# Substitutions in a minibinder against a Bet v I/major latex protein domain

The target was a Bet v I/Major latex protein domain-containing protein from Pentapetalae; the sequence used may represent a single domain.

Target sequence: MGVITYDMELACSISPAKMFKAFVLDADNLIPKILPQAIKCVEVLHGDGGPGTIKLITFGEGSQFKSVKHRVDAIDKENFTYSYSIIEGDALMDILESISYEIKIVASPDGGSICKNTSKYHTKGDAKITEEQIKSGKEKASGMFKAVEAYLLANPDAY

The site combined a helix face rich in alanine and glycine with neighbouring loops. A helical, 65-residue minibinder was modelled against it.

Starting binder: GISDEELIETVKRILSEEEQRRYMDLFLELYRTDDEEKIKELYEKLKNNPKARAMYYTVLFLKSQ

Computed backbone of the complex, before any changes:
């Protein structure tokens, strides 16, 4: 059993409040709309969207994985933080018990936002996670974040 | 990966018709090429429009699927 922690930061030109609304609060509707080949759909299995909510995320046909269960762990709309965990699904590859994420979106000195993401990979037994597997997850998150940025720039009245 | 048609539809979902007309051929080139020098050259053509610059990273993600 082990925990492997990774941090990343992504910058954008969108305000923290608007980016949080689009990328966190409305992600279940927005991401499948703009990137259906990455995320086909999101279904709430339990809960009302707050902490403890369980969602089934079905990946699109471009993905090597089929689906995961996503648990909402915490939401702070005032400070733009969001924590969630992947608790089941083939993206855990039988080597992970779970992956937990913390997202914080803060103002950039340059007028946009910085999205700070901490990922924790909780491994089964003596299982190891490769740098390639971590890199793939970071690339997916980055691509989705940038797609949301592009959408918001092209649709300034959204959110 | 995705097909060229799926890339075109992705750009259409995200960007306006003006950006589509201006940049779609560049996004298709970016998607299709494995040449690192061409990829850098394409970034230079896209970087000055914030929407195109953001889409550049999305296209790279879609390539890596």
């Amino acid at each position: 059993m082990g925990v492997i922690t990774y941090d990343m930061e992504l910058a954008c030109s969108i305000s923290p409040a608007k980016m949080f609304k689009a990328f966190v609060l409305d992600a279940d509707n927005l991401i499948p709309k703009i990137l259906p080949q990455a995320i086909k759909c999101v279904e709430v299995l339990h809960g009302d969207g707050g902490p403890g909510t369980i969602k089934l995320i079905t990946f699109g046909e471009g993905s090597q994985f089929k689906s995961v269960k996503h648990r909402v762990d915490a939401i702070d709309k005032e400070n733009f933080t969001y924590s969630y965990s992947i608790i089941e699904g083939d993206a855990l590859m039988d080597i992970l018990e779970s992956i937990s994420y913390e997202i914080k979106i803060v103002a950039s000195p340059d007028g946009g936002s910085i999205c700070k993401n901490t990922s924790k990979y909780h491994t089964k037994g003596d299982a190891k996670i490769t740098e390639e597997q971590i890199k793939s997850g970071k690339e997916k998150a980055s691509g989705m974040f940038k797609a949301v940025e592009a959408y918001l720039l092209a649709n300034p009245d959204a959110y | 990966g995705i097909s060229d048609e799926e890339l075109i539809e992705t750009v259409k979902r995200i960007l306006s018709e003006e950006e589509q007309r201006r940049y779609m051929d560049l996004f298709l080139e970016l998607y299709r090429t494995d040449d690192e020098e061409k990829i850098k050259e394409l970034y230079e053509k896209l970087k000055n429009n914030p929407k195109a610059r953001a889409m550049y990273y999305t296209v790279l993600f879609l390539k890596s699927q």

Binder Ala54, Tyr57, Thr58 and Phe61, on helix 4, lay along the target helix between Lys140 and Ala150. On binder helix 1, Ile14 met target Ile34, Ala150 and Tyr151, and Thr10 hydrogen-bonded to target Gln37.

All structures and outcomes were computed, and none was tested experimentally. Each mutant was compared with the parent sequence, meaning the best design up to that point.

## 1. Binder position 18

Lysine in place of Glu18 was expected to make little difference and was not kept. Neither side chain made steady contact with the target from this helix 2 position, which probably explains why the charge reversal was tolerated.

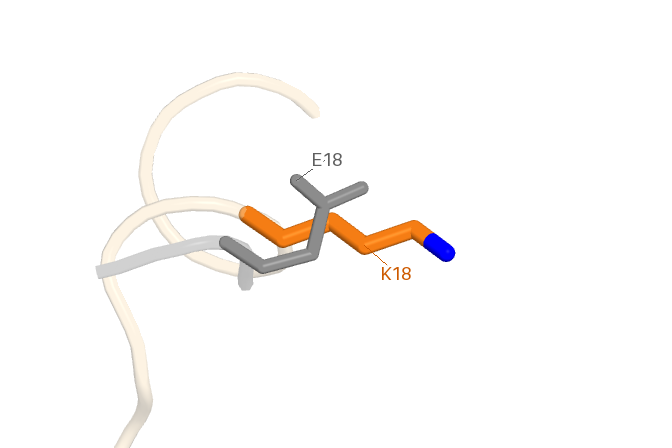
Lysine (orange) in place of Glu18 (gray), with no target residue (blue in other close-ups) near enough to draw. Throughout, dashed lines are the polar contacts of just the one model drawn; the text follows the consensus of the predictions, so the two can differ.

## 2. Binder position 54

Isoleucine in place of Ala54 was expected to hurt binding. Alanine had fitted against target Lys146, Glu149 and Ala150, whereas isoleucine met Tyr151 in a shifted pose that cost the binder contacts with target Ile34, Pro36 and Gln37. The helices probably lay too close for a bulky, branched residue.

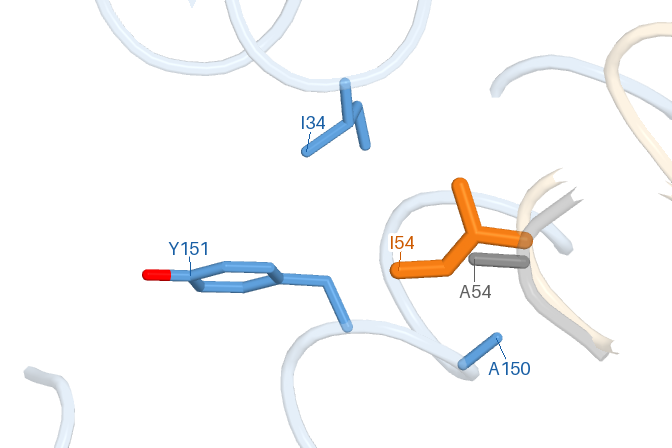
Isoleucine in place of Ala54 near target Ile34, Ala150 and Tyr151, with the old binder overlaid on the new pose.

## 3. Binder position 15

With valine in place of Leu15, binding was expected to suffer. This loop residue had grazed target Ala150 and now also grazed Ala154. Elsewhere, binder Thr58 lost its hydrogen bond to the target Gly143 backbone, and binder Gln65 left target Gly62. Valine's branching near the backbone may have suited the loop poorly.

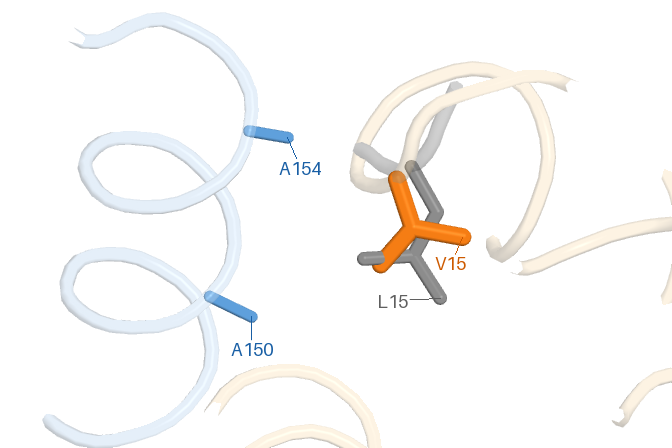
Valine in place of Leu15, beside target Ala150 and Ala154.

## 4. Binder position 15

Alanine in place of Leu15 was expected to help greatly, and this mutant became the parent sequence. Alanine only brushed target Ala154, but binder Met55 now rested on target Ala150. The hydrogen bond to target Gly143 was lost here too, so that loss alone was unlikely to explain the valine result. A small, unbranched residue may have let its neighbours settle against the target.

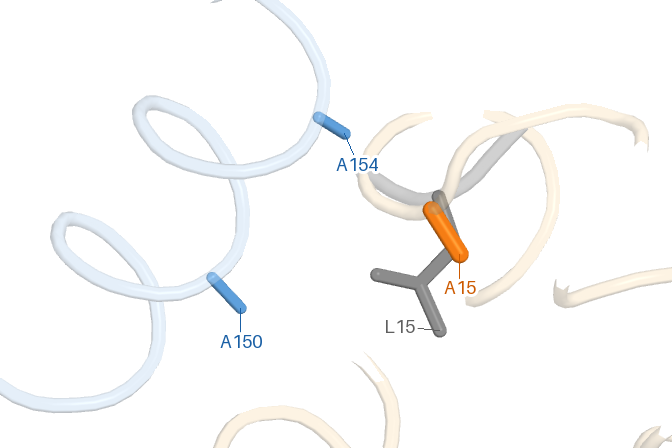
Alanine in place of Leu15, beside target Ala150 and Ala154.

## 5. Binder positions 2, 54 and 61

Together, methionine in place of Ile2, glutamate in place of Ala54 and tryptophan in place of Phe61 were expected to hurt severely. The binder adopted a different pose: residue 2 left target Gln37, and residue 54 moved from target Glu149 and Ala150 to Pro36, although tryptophan made broad contact. Crowding and repulsion between Glu54 and target Glu149 were plausible causes, but were not isolated.

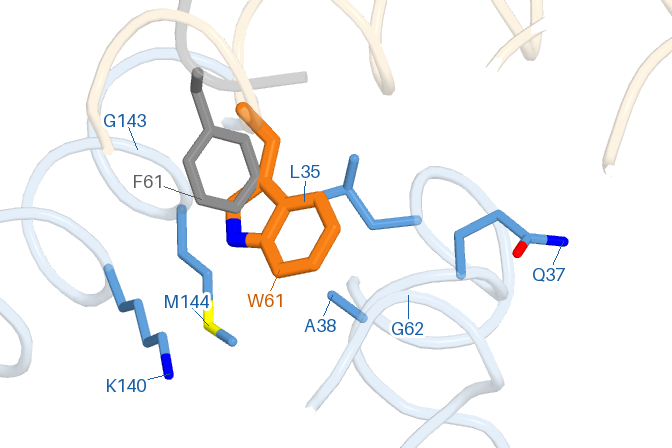
Tryptophan in place of Phe61, among target residues including Leu35, Gln37, Gly143 and Met144.

## 6. Binder position 58

Alanine in place of Thr58 was expected to hurt. Both residues contacted target Ala147, so no lost partner explained the result. The smaller side chain may have filled the space between the helices less completely.

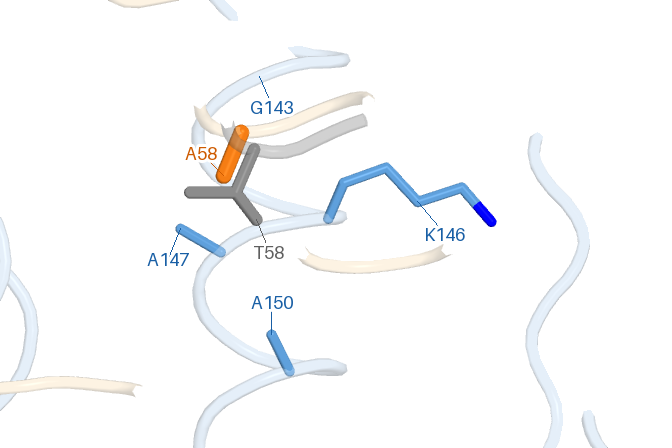
Alanine in place of Thr58, facing target Gly143, Lys146, Ala147 and Ala150.

## 7. Binder position 55

Putting alanine in place of Met55 was expected to hurt badly. Methionine had covered target Ala150, and without it the binder could not be placed reliably. Its long, flexible side chain probably supplied nonpolar packing at the interface, within the binder, or both.

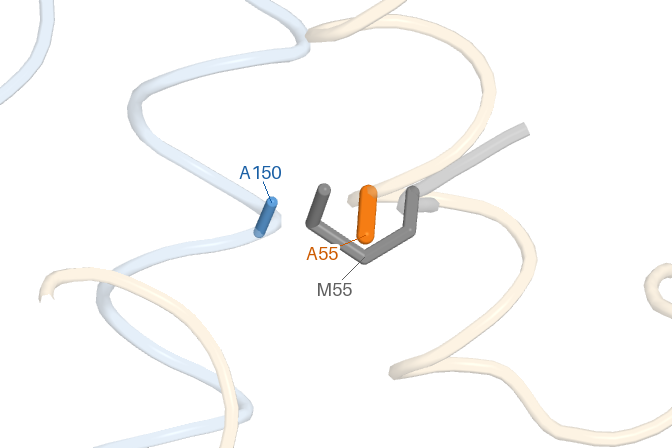
Alanine in place of Met55, near target Ala150.

## 8. Binder position 16

Proline in place of Ser16 was expected to do considerable harm. A marginal contact with target Ala154 actually became fuller, so the contacts did not account for the outcome. Proline restricts the backbone and lacks an amide hydrogen, which may have disturbed this loop.

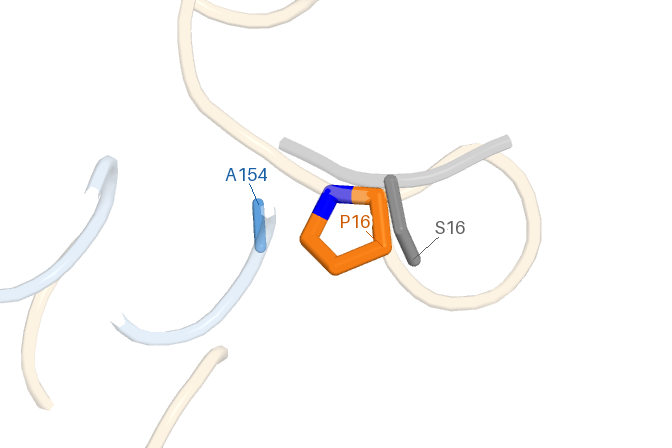
Proline in place of Ser16, next to target Ala154.

## 9. Binder position 15

Arginine in place of Ala15 was expected to hurt greatly. Alanine had sat just within reach of target Ala154, while the mutant had no dependable pose. Taken with leucine and valine, this suggested that the position favored a very small side chain.

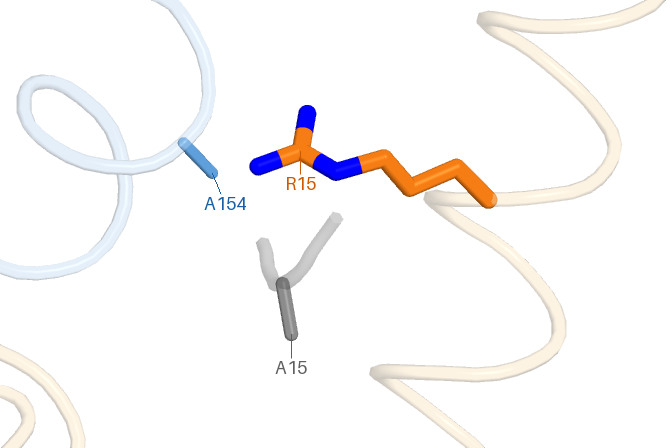
Arginine in place of Ala15 near target Ala154, with the mutant overlaid on the earlier pose.

## 10. Binder positions 51, 58 and 61

Combining arginine in place of Lys51, arginine in place of Thr58 and serine in place of Phe61 was expected to hurt severely. The original residues had contacted target Leu153, Ala147 and the patch around Gly143, respectively; afterwards the binding mode was uncertain. Crowding a charge into position 58 or losing the ring at 61 could each have contributed.

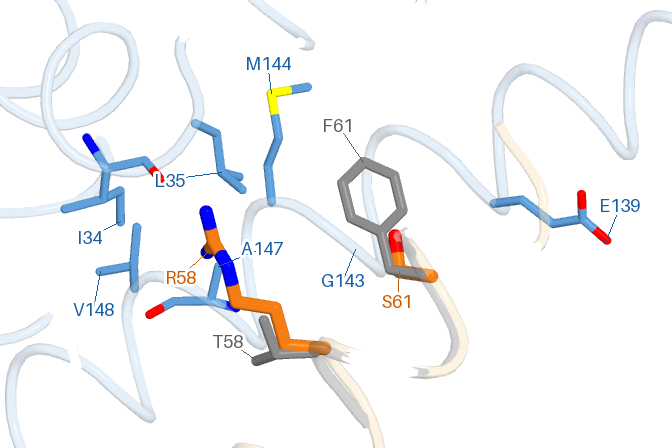
Serine in place of Phe61 and arginine in place of Thr58, overlaid on the earlier pose near target Leu35, Gly143 and Ala147.

## 11. Binder position 13

With tryptophan in place of Arg13, binding was expected to suffer greatly. Arginine had only skimmed target Lys33, Ile34 and Tyr151, yet the mutant gave no trustworthy pose. Such light contacts explained little, although a large, rigid ring may have fitted this edge poorly.

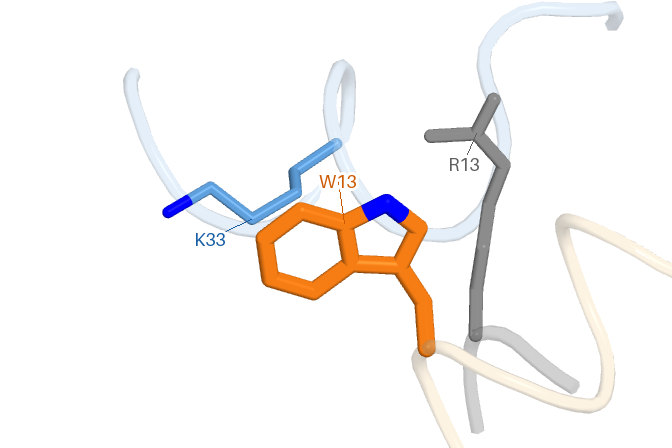
Tryptophan in place of Arg13, near target Lys33.

## 12. Binder positions 2, 13 and 61

Methionine in place of Ile2, glutamate in place of Arg13 and threonine in place of Phe61 were jointly expected to hurt badly. Ile2 had contacted target Gln37, and Phe61 had spanned target Leu35, Lys140 and Gly143, but the mutant's placement was unresolved. Loss of the aromatic ring was one possible cause, inseparable from the other substitutions.

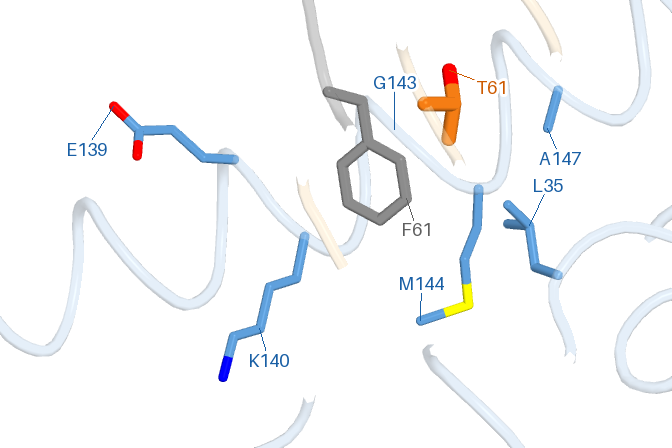
Threonine in place of Phe61, among target residues including Leu35, Lys140 and Gly143.

## 13. Binder position 51

Glutamate in place of Lys51 was expected to help and was carried forward. Lysine had contacted target Leu153, while glutamate also reached Ala154. Binder Ser16 settled against that alanine too, although binder Phe61 lost target Leu35. No salt bridge to the target appeared, so the benefit may have come from a better fit at this end of the target helix.

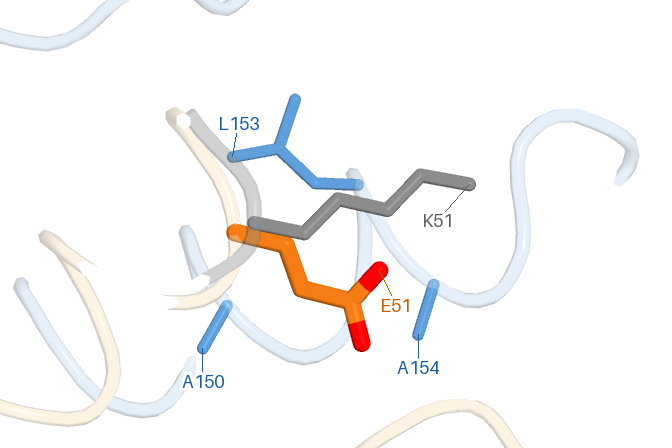
Glutamate in place of Lys51, beside target Ala150, Leu153 and Ala154.

## 14. Binder positions 4, 58 and 64

Glutamate in place of Asp4, valine in place of Thr58 and glutamine in place of Ser64 were together expected to help, and all three entered the parent sequence. Residue 4 still had no steady contact, and Gln64 only grazed target Glu139. Valine gave up threonine's hydrogen bond to the target Ala147 backbone but lay against both Lys146 and Ala147. Binder Ile14 also gained target Ala147, and Phe61 regained target Leu35. Exchanging a hydroxyl for a methyl plausibly suited this nonpolar surface, though valine was not tested alone.

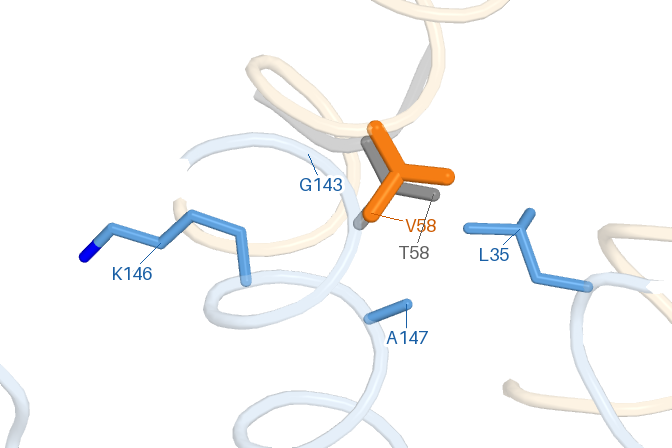
Valine in place of Thr58, facing target Leu35, Gly143, Lys146 and Ala147.

## 15. Binder position 61

Tyrosine in place of Phe61 was expected to leave binding about the same, so phenylalanine stayed. Both rings contacted target Leu35, Ala38, Glu139, Lys140 and Gly143. Glycine leaves room for a ring to lie against a helix, and the added hydroxyl apparently contributed little.

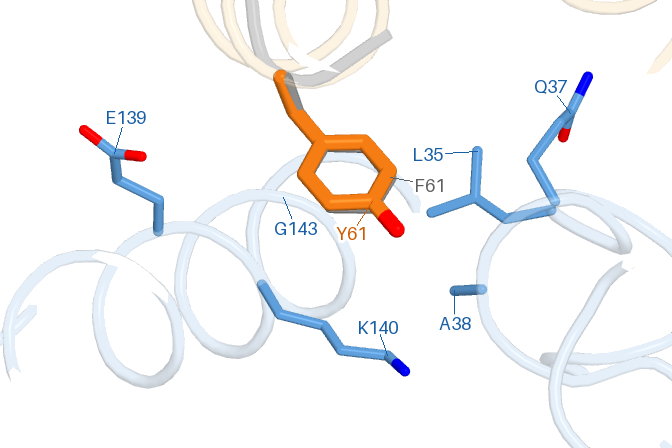
Tyrosine in place of Phe61, among target Leu35, Gln37, Ala38, Glu139, Lys140 and Gly143.

## 16. Binder position 14

Valine in place of Ile14 was expected to hurt. One carbon smaller, it kept target Ala150 and Tyr151 but lost Ile34 and Ala147. Binder Arg13 gained a hydrogen bond to the target Ile34 backbone, but binder Glu6 lost one to target Gln37, and Phe61 left target Leu35. Isoleucine's reach seemed necessary to bridge the two sides of the site.

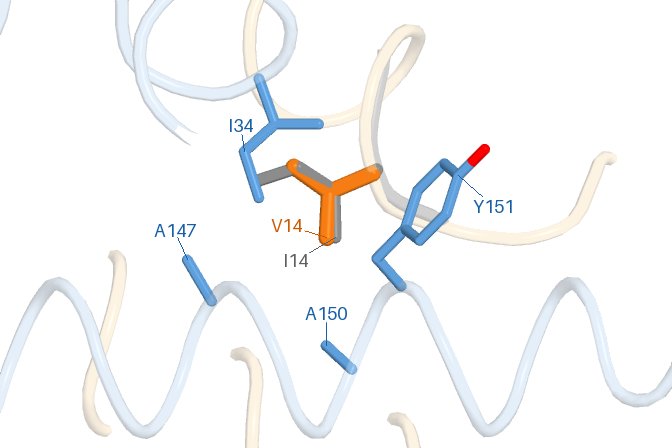
Valine in place of Ile14, facing target Ile34, Ala147, Ala150 and Tyr151.

## 17. Binder position 61

On its own, tryptophan in place of Phe61 was expected to be roughly neutral and was not kept. It covered much the same patch, adding target Gln37 and a hydrogen bond to the target Glu139 backbone. This tolerance pointed to the other substitutions as the problem in mutant 5, although the parent sequence had since changed.

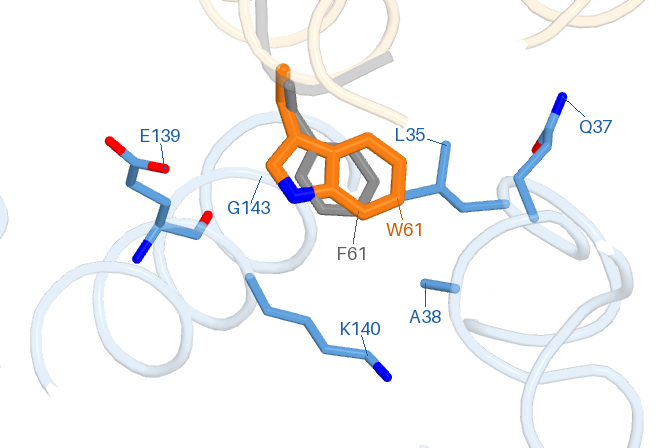
Tryptophan in place of Phe61, among target Leu35, Gln37, Ala38, Glu139, Lys140 and Gly143.

## 18. Binder positions 6, 13 and 64

The combination of serine in place of Glu6, phenylalanine in place of Arg13 and arginine in place of Gln64 was expected to hurt. Serine preserved hydrogen bonding to target Gln37, phenylalanine kept target Ile34 but traded Pro36 for Lys33, and Arg64 had no steady partner. Binder Leu62 gained target Leu35, while Ile14 and Ser16 lost target Ala147 and Ala154, respectively. Looser packing along the target helix may have mattered, but no single substitution could be blamed.

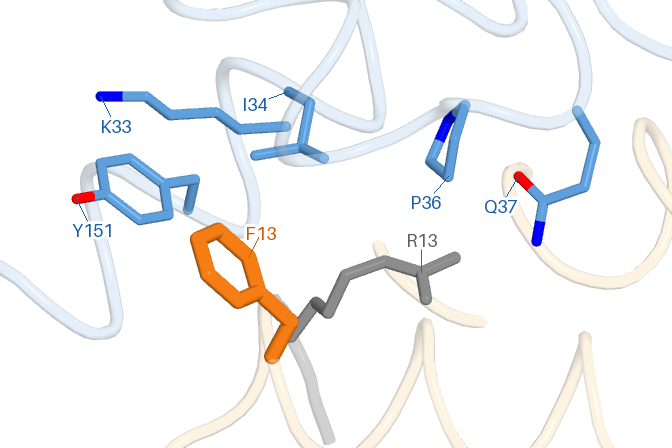
Phenylalanine in place of Arg13, near target Lys33, Ile34, Pro36, Gln37 and Tyr151.

## 19. Binder position 50

Tryptophan in place of Pro50 was expected to hurt greatly. Proline had lightly touched target Ser13 and Leu153; tryptophan leaned on that serine, and binder Ile14 lost target Ala147. The added bulk, or the loss of a proline shaping the start of helix 4, may have disturbed the central packing.

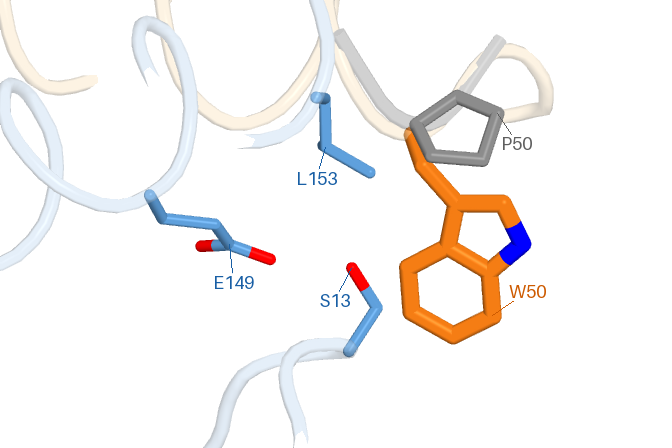
Tryptophan in place of Pro50, near target Ser13, Glu149 and Leu153.

## The final design and what the predictions favored

Mutant 14 was the best overall, with a confidently modelled interface and far better predicted binding than the starting design. It carried glutamate in place of Asp4, alanine in place of Leu15, glutamate in place of Lys51, valine in place of Thr58 and glutamine in place of Ser64.

Final binder: GISEEELIETVKRIASEEEQRRYMDLFLELYRTDDEEKIKELYEKLKNNPEARAMYYVVLFLKQQ

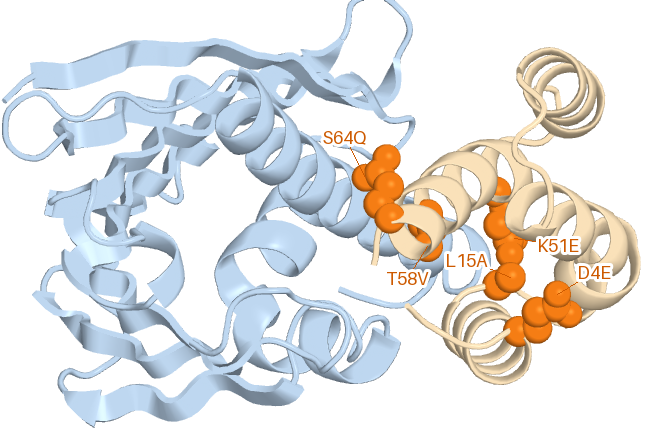
The final complex, with the target pale blue, the binder pale orange and side chains that differ from the start as orange spheres.

The predictions favored close, nonpolar packing over target Gly143, Ala147 and Ala150. On the binder, this meant isoleucine at 14 to bridge to target Ile34, methionine at 55, and a compact branched residue at 58, with valine favored only as part of a combined change. Position 61 accepted phenylalanine, tyrosine and tryptophan about equally. Alanine was preferred at 15 and 54, and glutamate over lysine at 51. Polar Glu6 and Thr10 hydrogen-bonded to target Gln37, although their contributions were not isolated.

The predictions disfavored added bulk at binder positions 15, 50 and 54, shorter side chains at 14, 55 and 58, proline at 16 and tryptophan at 13. Small polar residues at 61 also fared poorly, but were tried only alongside other substitutions.